# Shaping a minibinder against a DUF4325 protein

The target, a DUF4325 domain-containing protein from unclassified Methanosarcinaceae (possibly just one domain of it): MNKLNVRQIVNDGMGVMSTDGKKVYAEIKREIEKNGKAIVSFKDFEIVTGNFLNGIVWKFPEDFNGKNINDLIEFVDISDGNRKLICSALRDAELCYRYPKEYEEIMNQFWEEFY

The starting binder, 65 residues in three helices: MRSELEELVEKKRKKMNEAFEKSVKAEIEGKSEKEIKILISQGVDDENYARFLKKVKKEAKRLRQ

Here is the predicted structure of the unmutated complex.
Amino acid sequence: MNKLNVRQIVNDGMGVMSTDGKKVYAEIKREIEKNGKAIVSFKDFEIVTGNFLNGIVWKFPEDFNGKNINDLIEFVDISDGNRKLICSALRDAELCYRYPKEYEEIMNQFWEEFY
Amino acid sequence: MRSELEELVEKKRKKMNEAFEKSVKAEIEGKSEKEIKILISQGVDDENYARFLKKVKKEAKRLRQ
Repeated sequence: MNKLNVRQIVNDGMGVMSTDGKKVYAEIKREIEKNGKAIVSFKDFEIVTGNFLNGIVWKFPEDFNGKNINDLIEFVDISDGNRKLICSALRDAELCYRYPKEYEEIMNQFWEEFY
Repeated sequence: MRSELEELVEKKRKKMNEAFEKSVKAEIEGKSEKEIKILISQGVDDENYARFLKKVKKEAKRLRQ
């Protein structure tokens, strides 16, 4: 059985912290390495934050550089809205992986302006 | 290439500002700590949570006066 249940992995009905997202990614990575693909179910797991989703996808570009996520991960039982949020988070992770120093410089200036 | 990064940072700035506004409103309204945590986590990472929460509480106190 290759179907990962997000609710079971997080042991909660919602994904708030990036540490919980990283738990999900660890299982995804293990499944891809073992079976070539991971199926990830968001059944009964609608409430997510950007922080949580970043935890899921942030390391994907580094660990699977040059691979298409659609070939390696299938997200099922997921709302269209949350699917779009995951896709957006992955695009952001890919940009930051590609330009890590430039991203860090811009974010440091951003934080200085905010504070 | 630079424009893509600037777009990403502007998107993050917008999300952070929205999280701040909503969290301040929730703090003024007396919402639960868990509800406020969810709102803050839409806009900042775990690392910045405590500092951001301090700013939220300071602004809520200012607006309540």

The site has two sides. One is largely helical, running from the target's Asp92 and Leu95 through Tyr103 and Met107 to the aromatic Phe110, Trp111, Phe114 and Tyr115. The other includes the target's loop residues Met14, Val16, Met17 and Thr49, with Ser18 and Asn51 nearby. Binder helix 1 follows the first side, helix 2 meets the loops, and helix 3 reaches both.

All structures and binding outcomes here are predictions, and nothing was measured. Each mutant is compared with the parent, the best design up to that point.

## Helix 1 and its neighbors

The first mutant, L8G with V9L, R51W and K55E, is far less likely to bind, by the model. No reliable placement emerges, so its contacts cannot be read. In the parent, binder Leu8 rests against the target's Asp92, Leu95, Cys96 and Tyr103. Glycine removes that side chain and tends to weaken helices, making it one plausible culprit.

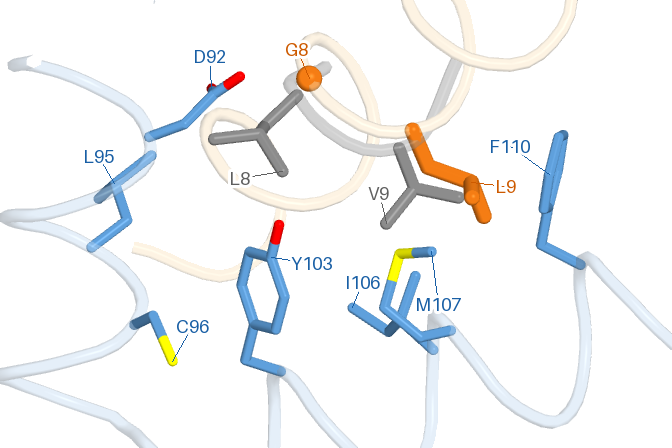
V9L and L8G near target Leu95, Tyr103 and Ile106, with old side chains gray, new ones orange and target residues blue. The close-ups each come from a single predicted structure, whose polar contacts are dashed; the description keeps to bonds found in a majority of the models.

L5K, L8R, S41Y and D46P together also make binding far less likely in the model, which cannot settle on a pose. Positive charges replace two leucines facing a mostly nonpolar surface. Proline also cannot reproduce the side-chain hydrogen bonding of binder Asp46, which engages the target's Ser18 and Asn51. Either could be costly.

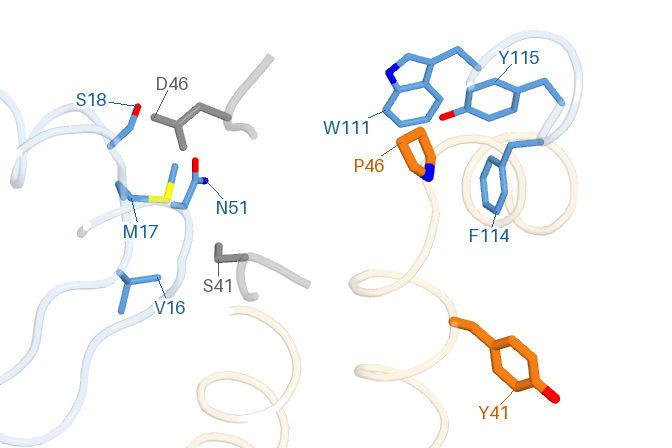
S41Y and D46P, overlaid on the parent's pose, near target Val16, Met17, Ser18 and Asn51.

With R13K and M16I, the predicted chance of binding rises sharply, and this mutant becomes the parent. Binder Lys13 stays against target Phe110 but gives up arginine's salt bridge to Glu113. Binder Ile16 meets the target's Phe110, Trp111 and Phe114, as methionine did, while binder Lys55 gains a hydrogen bond to the Phe114 backbone. The stiffer isoleucine may fit these rings better, though neither change is tested alone.

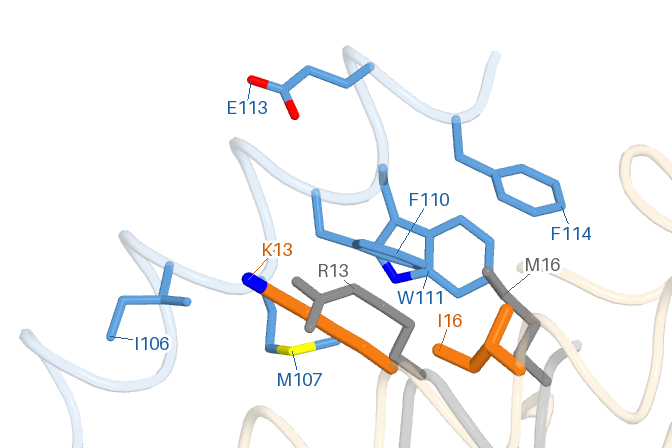
M16I and R13K beside target Phe110, Trp111, Glu113 and Phe114.

L8E leaves the design much less likely to bind, by the model. The glutamate still touches target Leu95 and forms a salt bridge with Arg91, while target Asp92 swaps partners from binder Lys11 to Lys12. The new ion pair apparently cannot repay the loss of a hydrophobic side chain, especially with an acid now close to Asp92.

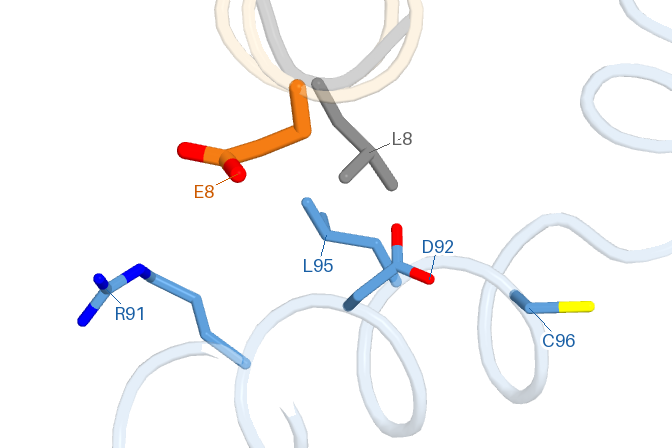
L8E among target Arg91, Asp92, Leu95 and Cys96.

The model judges L5M with K55Q less likely to bind. Binder Met5 trades the target's Glu102 for Leu95 and keeps Tyr99 and Tyr103. Binder Gln55 moves toward target Tyr115, losing lysine's hydrogen bond to the Phe114 backbone, which may explain the decline.

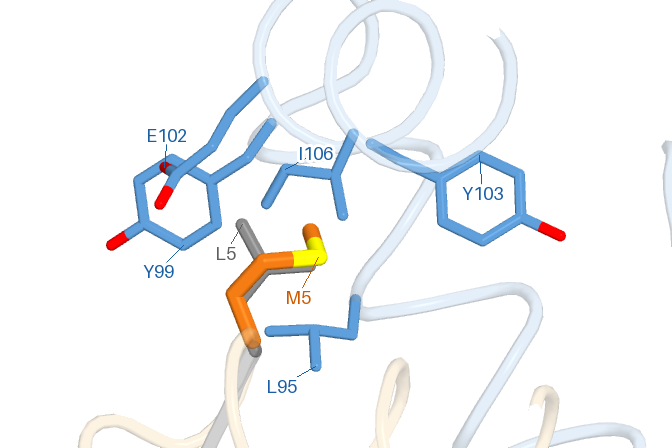
L5M near target Leu95, Tyr99, Glu102 and Tyr103.

## The aromatic cluster and the Asn51 region

N48H is more likely to bind, by the model, and is carried forward. The binder's asparagine simply lay against target Trp111. Histidine keeps that contact and hydrogen-bonds to both Trp111 and Tyr115. A small polar ring seems well suited to aromatic neighbors that carry polar groups of their own.

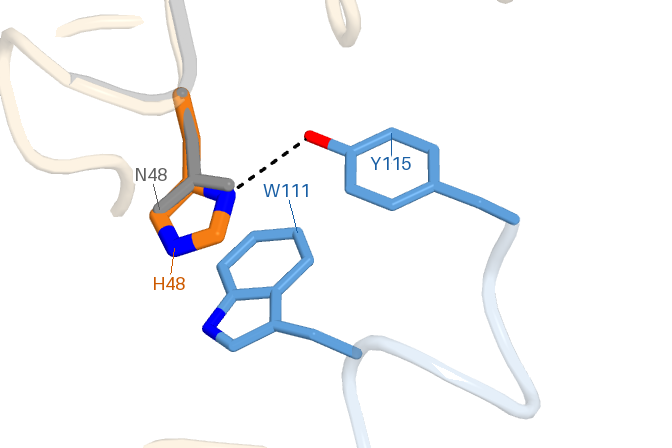
N48H with target Trp111 and Tyr115.

Pairing L5I with S41N leaves the modelled likelihood of binding about level, so the parent stays. Binder Ile5 picks up the target's Leu95 and Cys96 while leaving Glu102. Binder Asn41 keeps serine's backbone hydrogen bonds and adds a side-chain bond to target Asn51. Extra contacts do not guarantee a gain.

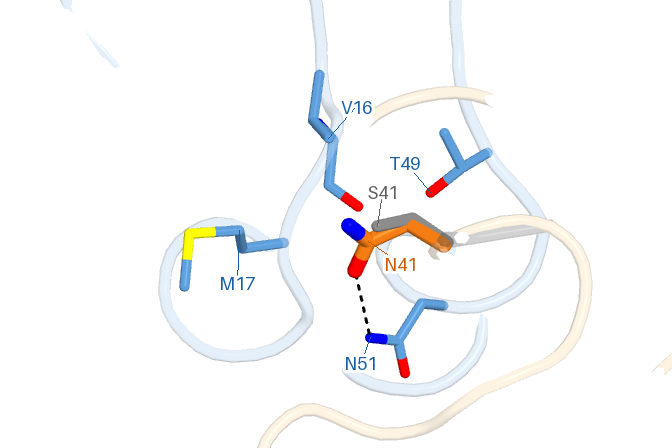
S41N near target Val16, Thr49 and Asn51.

Combining L5I and S41N with V9A and F20Y makes binding more likely in the model, and all four enter the parent. Binder Ile5 and Asn41 behave as before, which points to the added pair, alone or in concert with them. Yet binder Ala9 still meets target Tyr103 and Ile106, and Tyr20 still meets target Phe114. Binder Lys13 newly reaches target Met107, but the contacts offer no clear explanation.

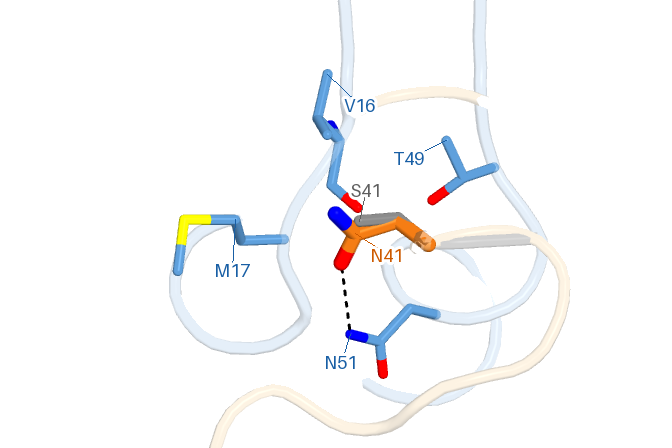
S41N in this mutant, with target Val16, Met17, Thr49 and Asn51.

A mutant carrying I5K, I16K, K37L and V44A is far less likely to bind, by the model, and has no dependable bound structure. Binder Ile5 had nestled by the target's Leu95 and tyrosines, and Ile16 by its Phe110 and Trp111. Burying lysine in either place is probably expensive, since its charge must shed water.

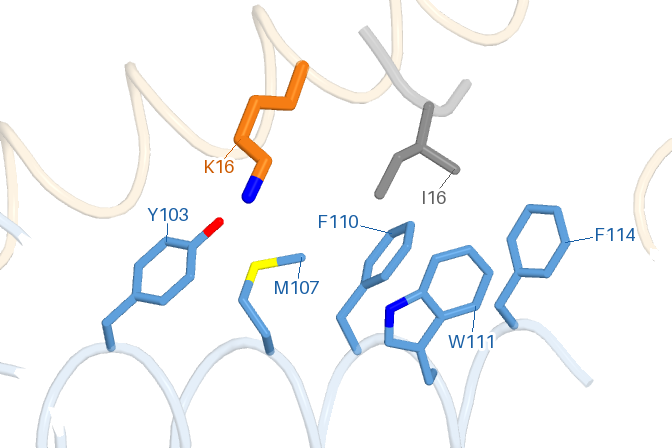
I16K, overlaid on the parent's pose, near target Met107, Phe110, Trp111 and Phe114.

For K12A, I38T, N41L and R51D, the model finds binding less likely. Binder Ala12 keeps its contact with target Met107, but Thr38 loses the target's Met14 and Val16. Binder Leu41 only grazes the target and loses asparagine's hydrogen bonds, and Asp51 hardly reaches target Tyr115. The grip appears to loosen in several places.

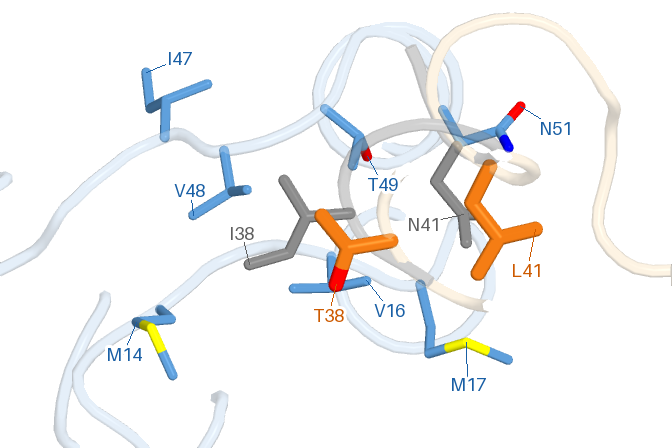
N41L and I38T near target Met14, Val16, Thr49 and Asn51.

## The rim and helix 3

E4D with N17H is about as likely to bind as the parent, by the model, and is not kept. Binder Asp4 touches target Leu95 as glutamate did. Binder His17 adds target Phe114 to the existing Phe110 contact, with no evident benefit.

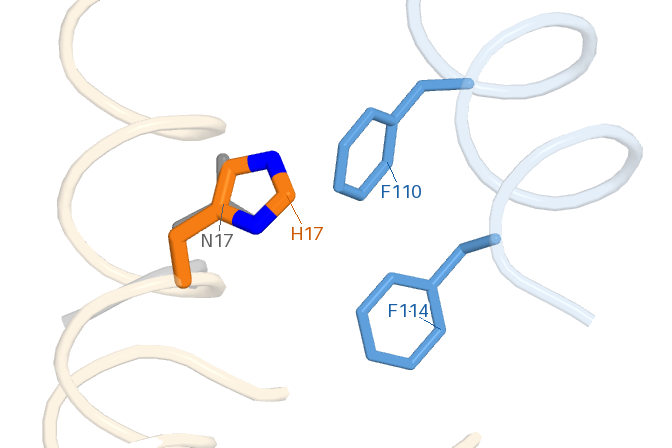
N17H beside target Phe110 and Phe114.

E4P, K34L, R51K and F52V give a mutant that the model considers more likely to bind, and it takes over as parent. Binder Pro4, Leu34 and Lys51 keep their respective target partners, Leu95, Met14 and Tyr115. The smaller Val52 retains target Trp111 but lets go of Phe114. Leucine may suit the nonpolar Met14 better than lysine, and proline is often comfortable in a helix's first turn, but no single change can be credited.

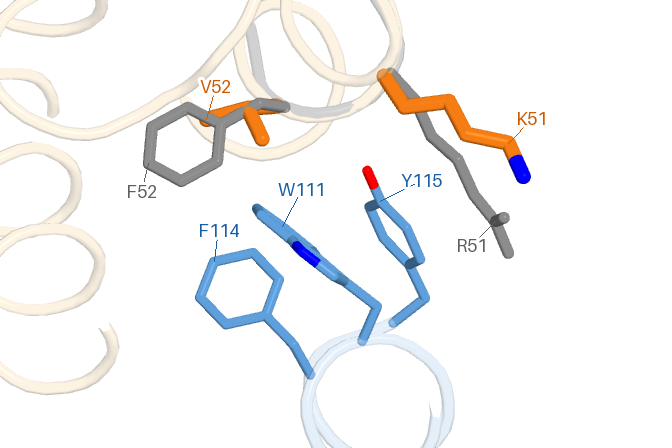
F52V and R51K near target Trp111, Phe114 and Tyr115.

Predicted binding becomes less likely with K11R, K37E, D46F and K51L. The new binder residues at 11, 37 and 51 keep their partners. Phe46, however, loses aspartate's hydrogen bonds to the target's Ser18, Thr19 and Asn51, and binder His48 loses its bond to target Tyr115. Leaving those polar groups unpaired is a likely cost.

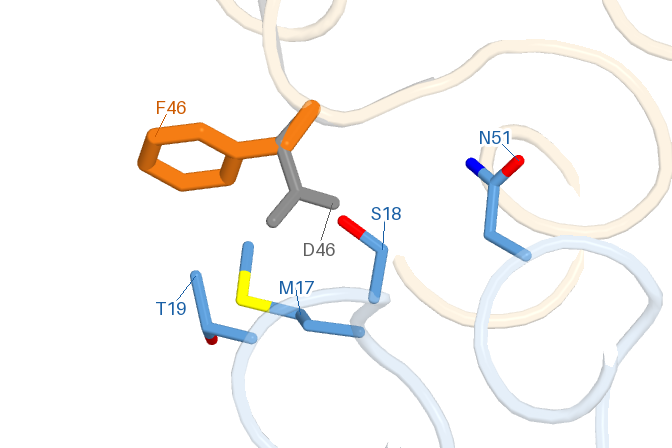
D46F among target Met17, Ser18, Thr19 and Asn51.

N41L with V52I is also less likely to bind, by the model. Binder Leu41 keeps the backbone bond to target Asn51 but cannot make the side-chain one, and binder Val44 loses its hold on target Asn51 and Trp111. Binder Ile52 reaches more of the aromatic cluster, yet Lys55 loses its bond to target Phe114. Both mutants with Leu41 fall behind, suggesting a polar preference there, although each carries other changes.

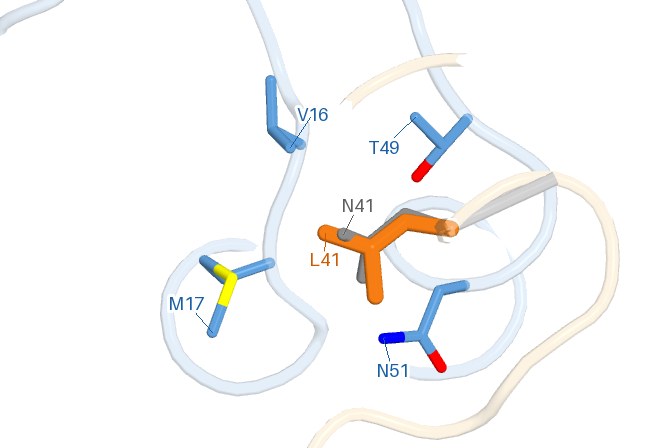
N41L near target Val16, Thr49 and Asn51.

## Outer positions and nonpolar contacts

R2P makes no appreciable difference to the modelled chance of binding and is set aside. Neither residue has a lasting target contact at this position near the binder's N-terminus.

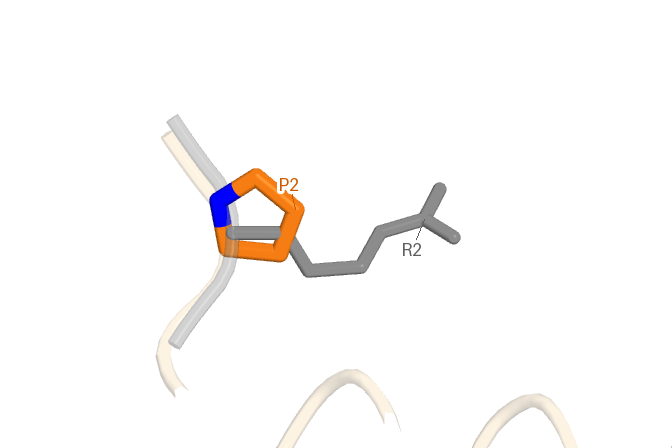
R2P, with no target residue close enough to draw.

The model rates S23A with G43A about even with the parent, which remains. Both binder positions lack stable target contacts, and a backbone hydrogen bond gained between binder Asn41 and target Thr49 brings no clear advantage.

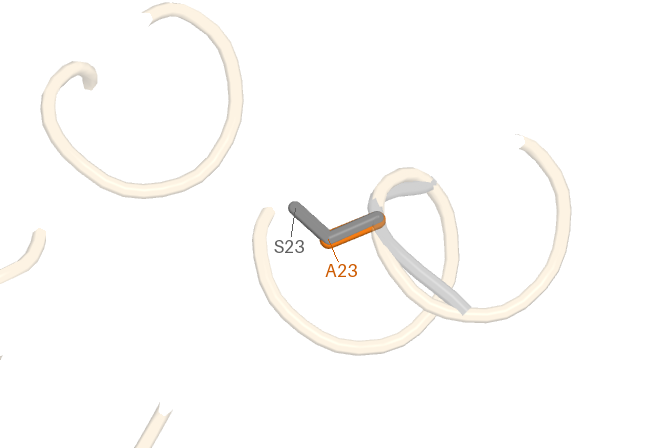
S23A, with no target residue close enough to draw.

With I16L, K37W, I38M and D45E, binding is far less likely, by the model. Binder Leu16 adds target Phe114 and Met38 adds target Met14, while Trp37 and Glu45 keep their predecessors' partners. Elsewhere, binder Leu34, Asn41 and Val44 lose close contact with target Met14, Asn51 and Trp111, respectively. The reshaped side chains may disturb the fit, but these shifts hardly account for so large a drop.

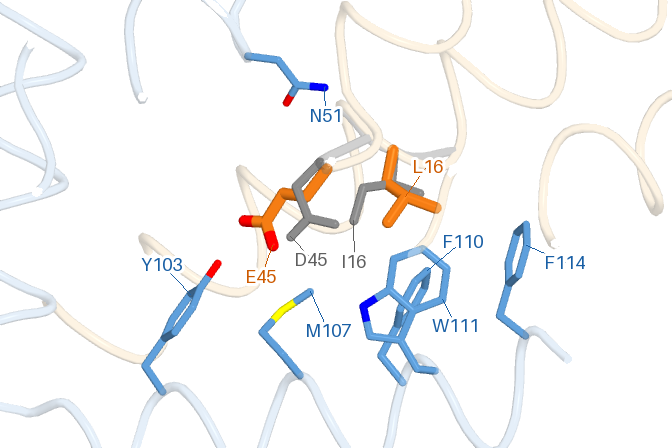
I16L and D45E near target Asn51, Phe110, Trp111 and Phe114.

K11R plus E33P leaves the predicted likelihood of binding essentially unchanged, and neither is adopted. Binder Arg11 preserves the salt bridge to target Asp92, and position 33 has no regular target contact. K11R was therefore probably not what held back the mutant containing D46F.

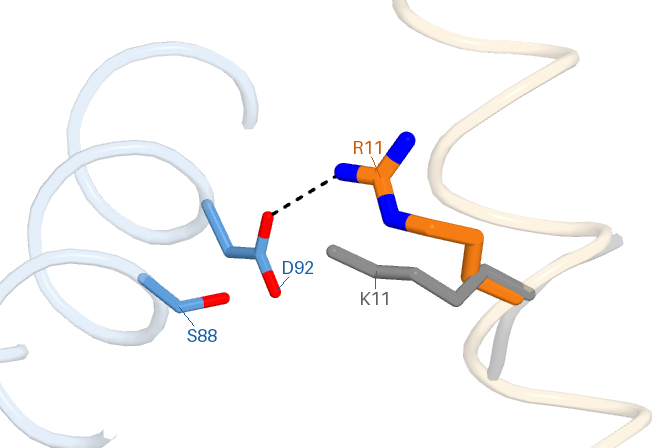
K11R with target Ser88 and Asp92.

G43A alone is neither more nor less likely to bind, by the model, and the parent stands. Binder Ala43 has no steady partner on the target, and the bond from binder Asn41 to target Thr49 reappears, again without apparent effect.

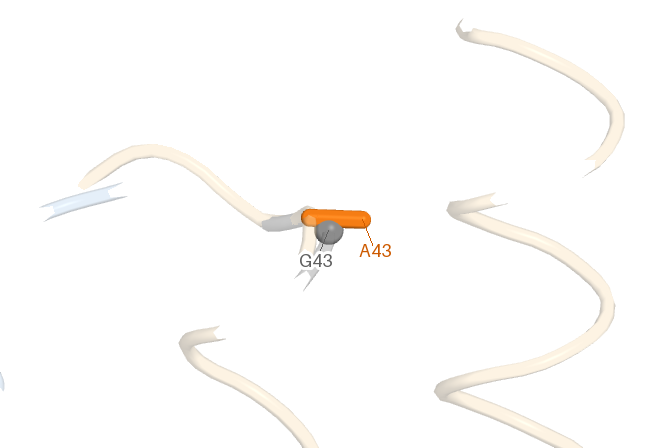
G43A, with no target residue close enough to draw.

## The whole interface

The best design carries E4P, L5I, V9A, R13K, M16I, N17 unchanged, F20Y, K34L, S41N, N48H, R51K and F52V. By the model, it is far more likely to bind than the starting binder, and its interface is predicted with confidence.

Its sequence: MRSPIEELAEKKKKKINEAYEKSVKAEIEGKSELEIKILINQGVDDEHYAKVLKKVKKEAKRLRQ

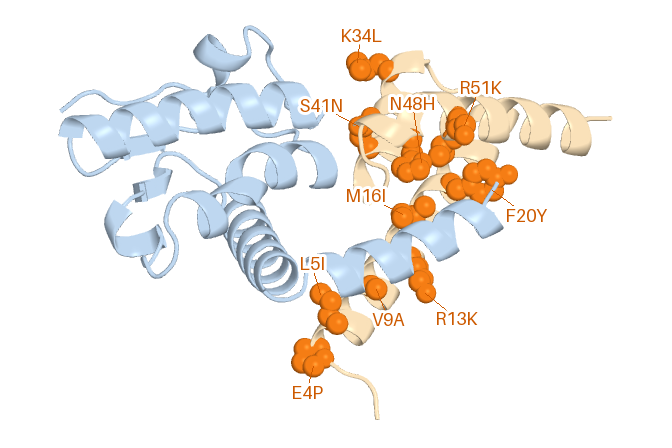
The final complex, with the target pale blue, the binder pale orange and side chains that differ from the start as orange spheres.

The predictions favor a hydrophobic stripe along binder helix 1: Ile5 and Leu8 against the target's Leu95 and Tyr103, and Ile16 against its Phe110 and Trp111. Beside that stripe, either lysine or arginine at binder position 11 can pair with target Asp92.

Elsewhere they favor hydrogen-bonding side chains. Binder His48, the only gain traced to a single change, engages target Trp111 and Tyr115. Binder Asp46 serves the target's Ser18, Thr19 and Asn51, a small polar residue at binder position 41 suits Asn51, and binder Lys55 reaches the target's Phe114 backbone.

The predictions argue against charge at binder positions 5, 8 and 16, most directly at 8, and against nonpolar replacements at 41 and 46. They give little reason to alter positions away from the target, or to add contacts for their own sake.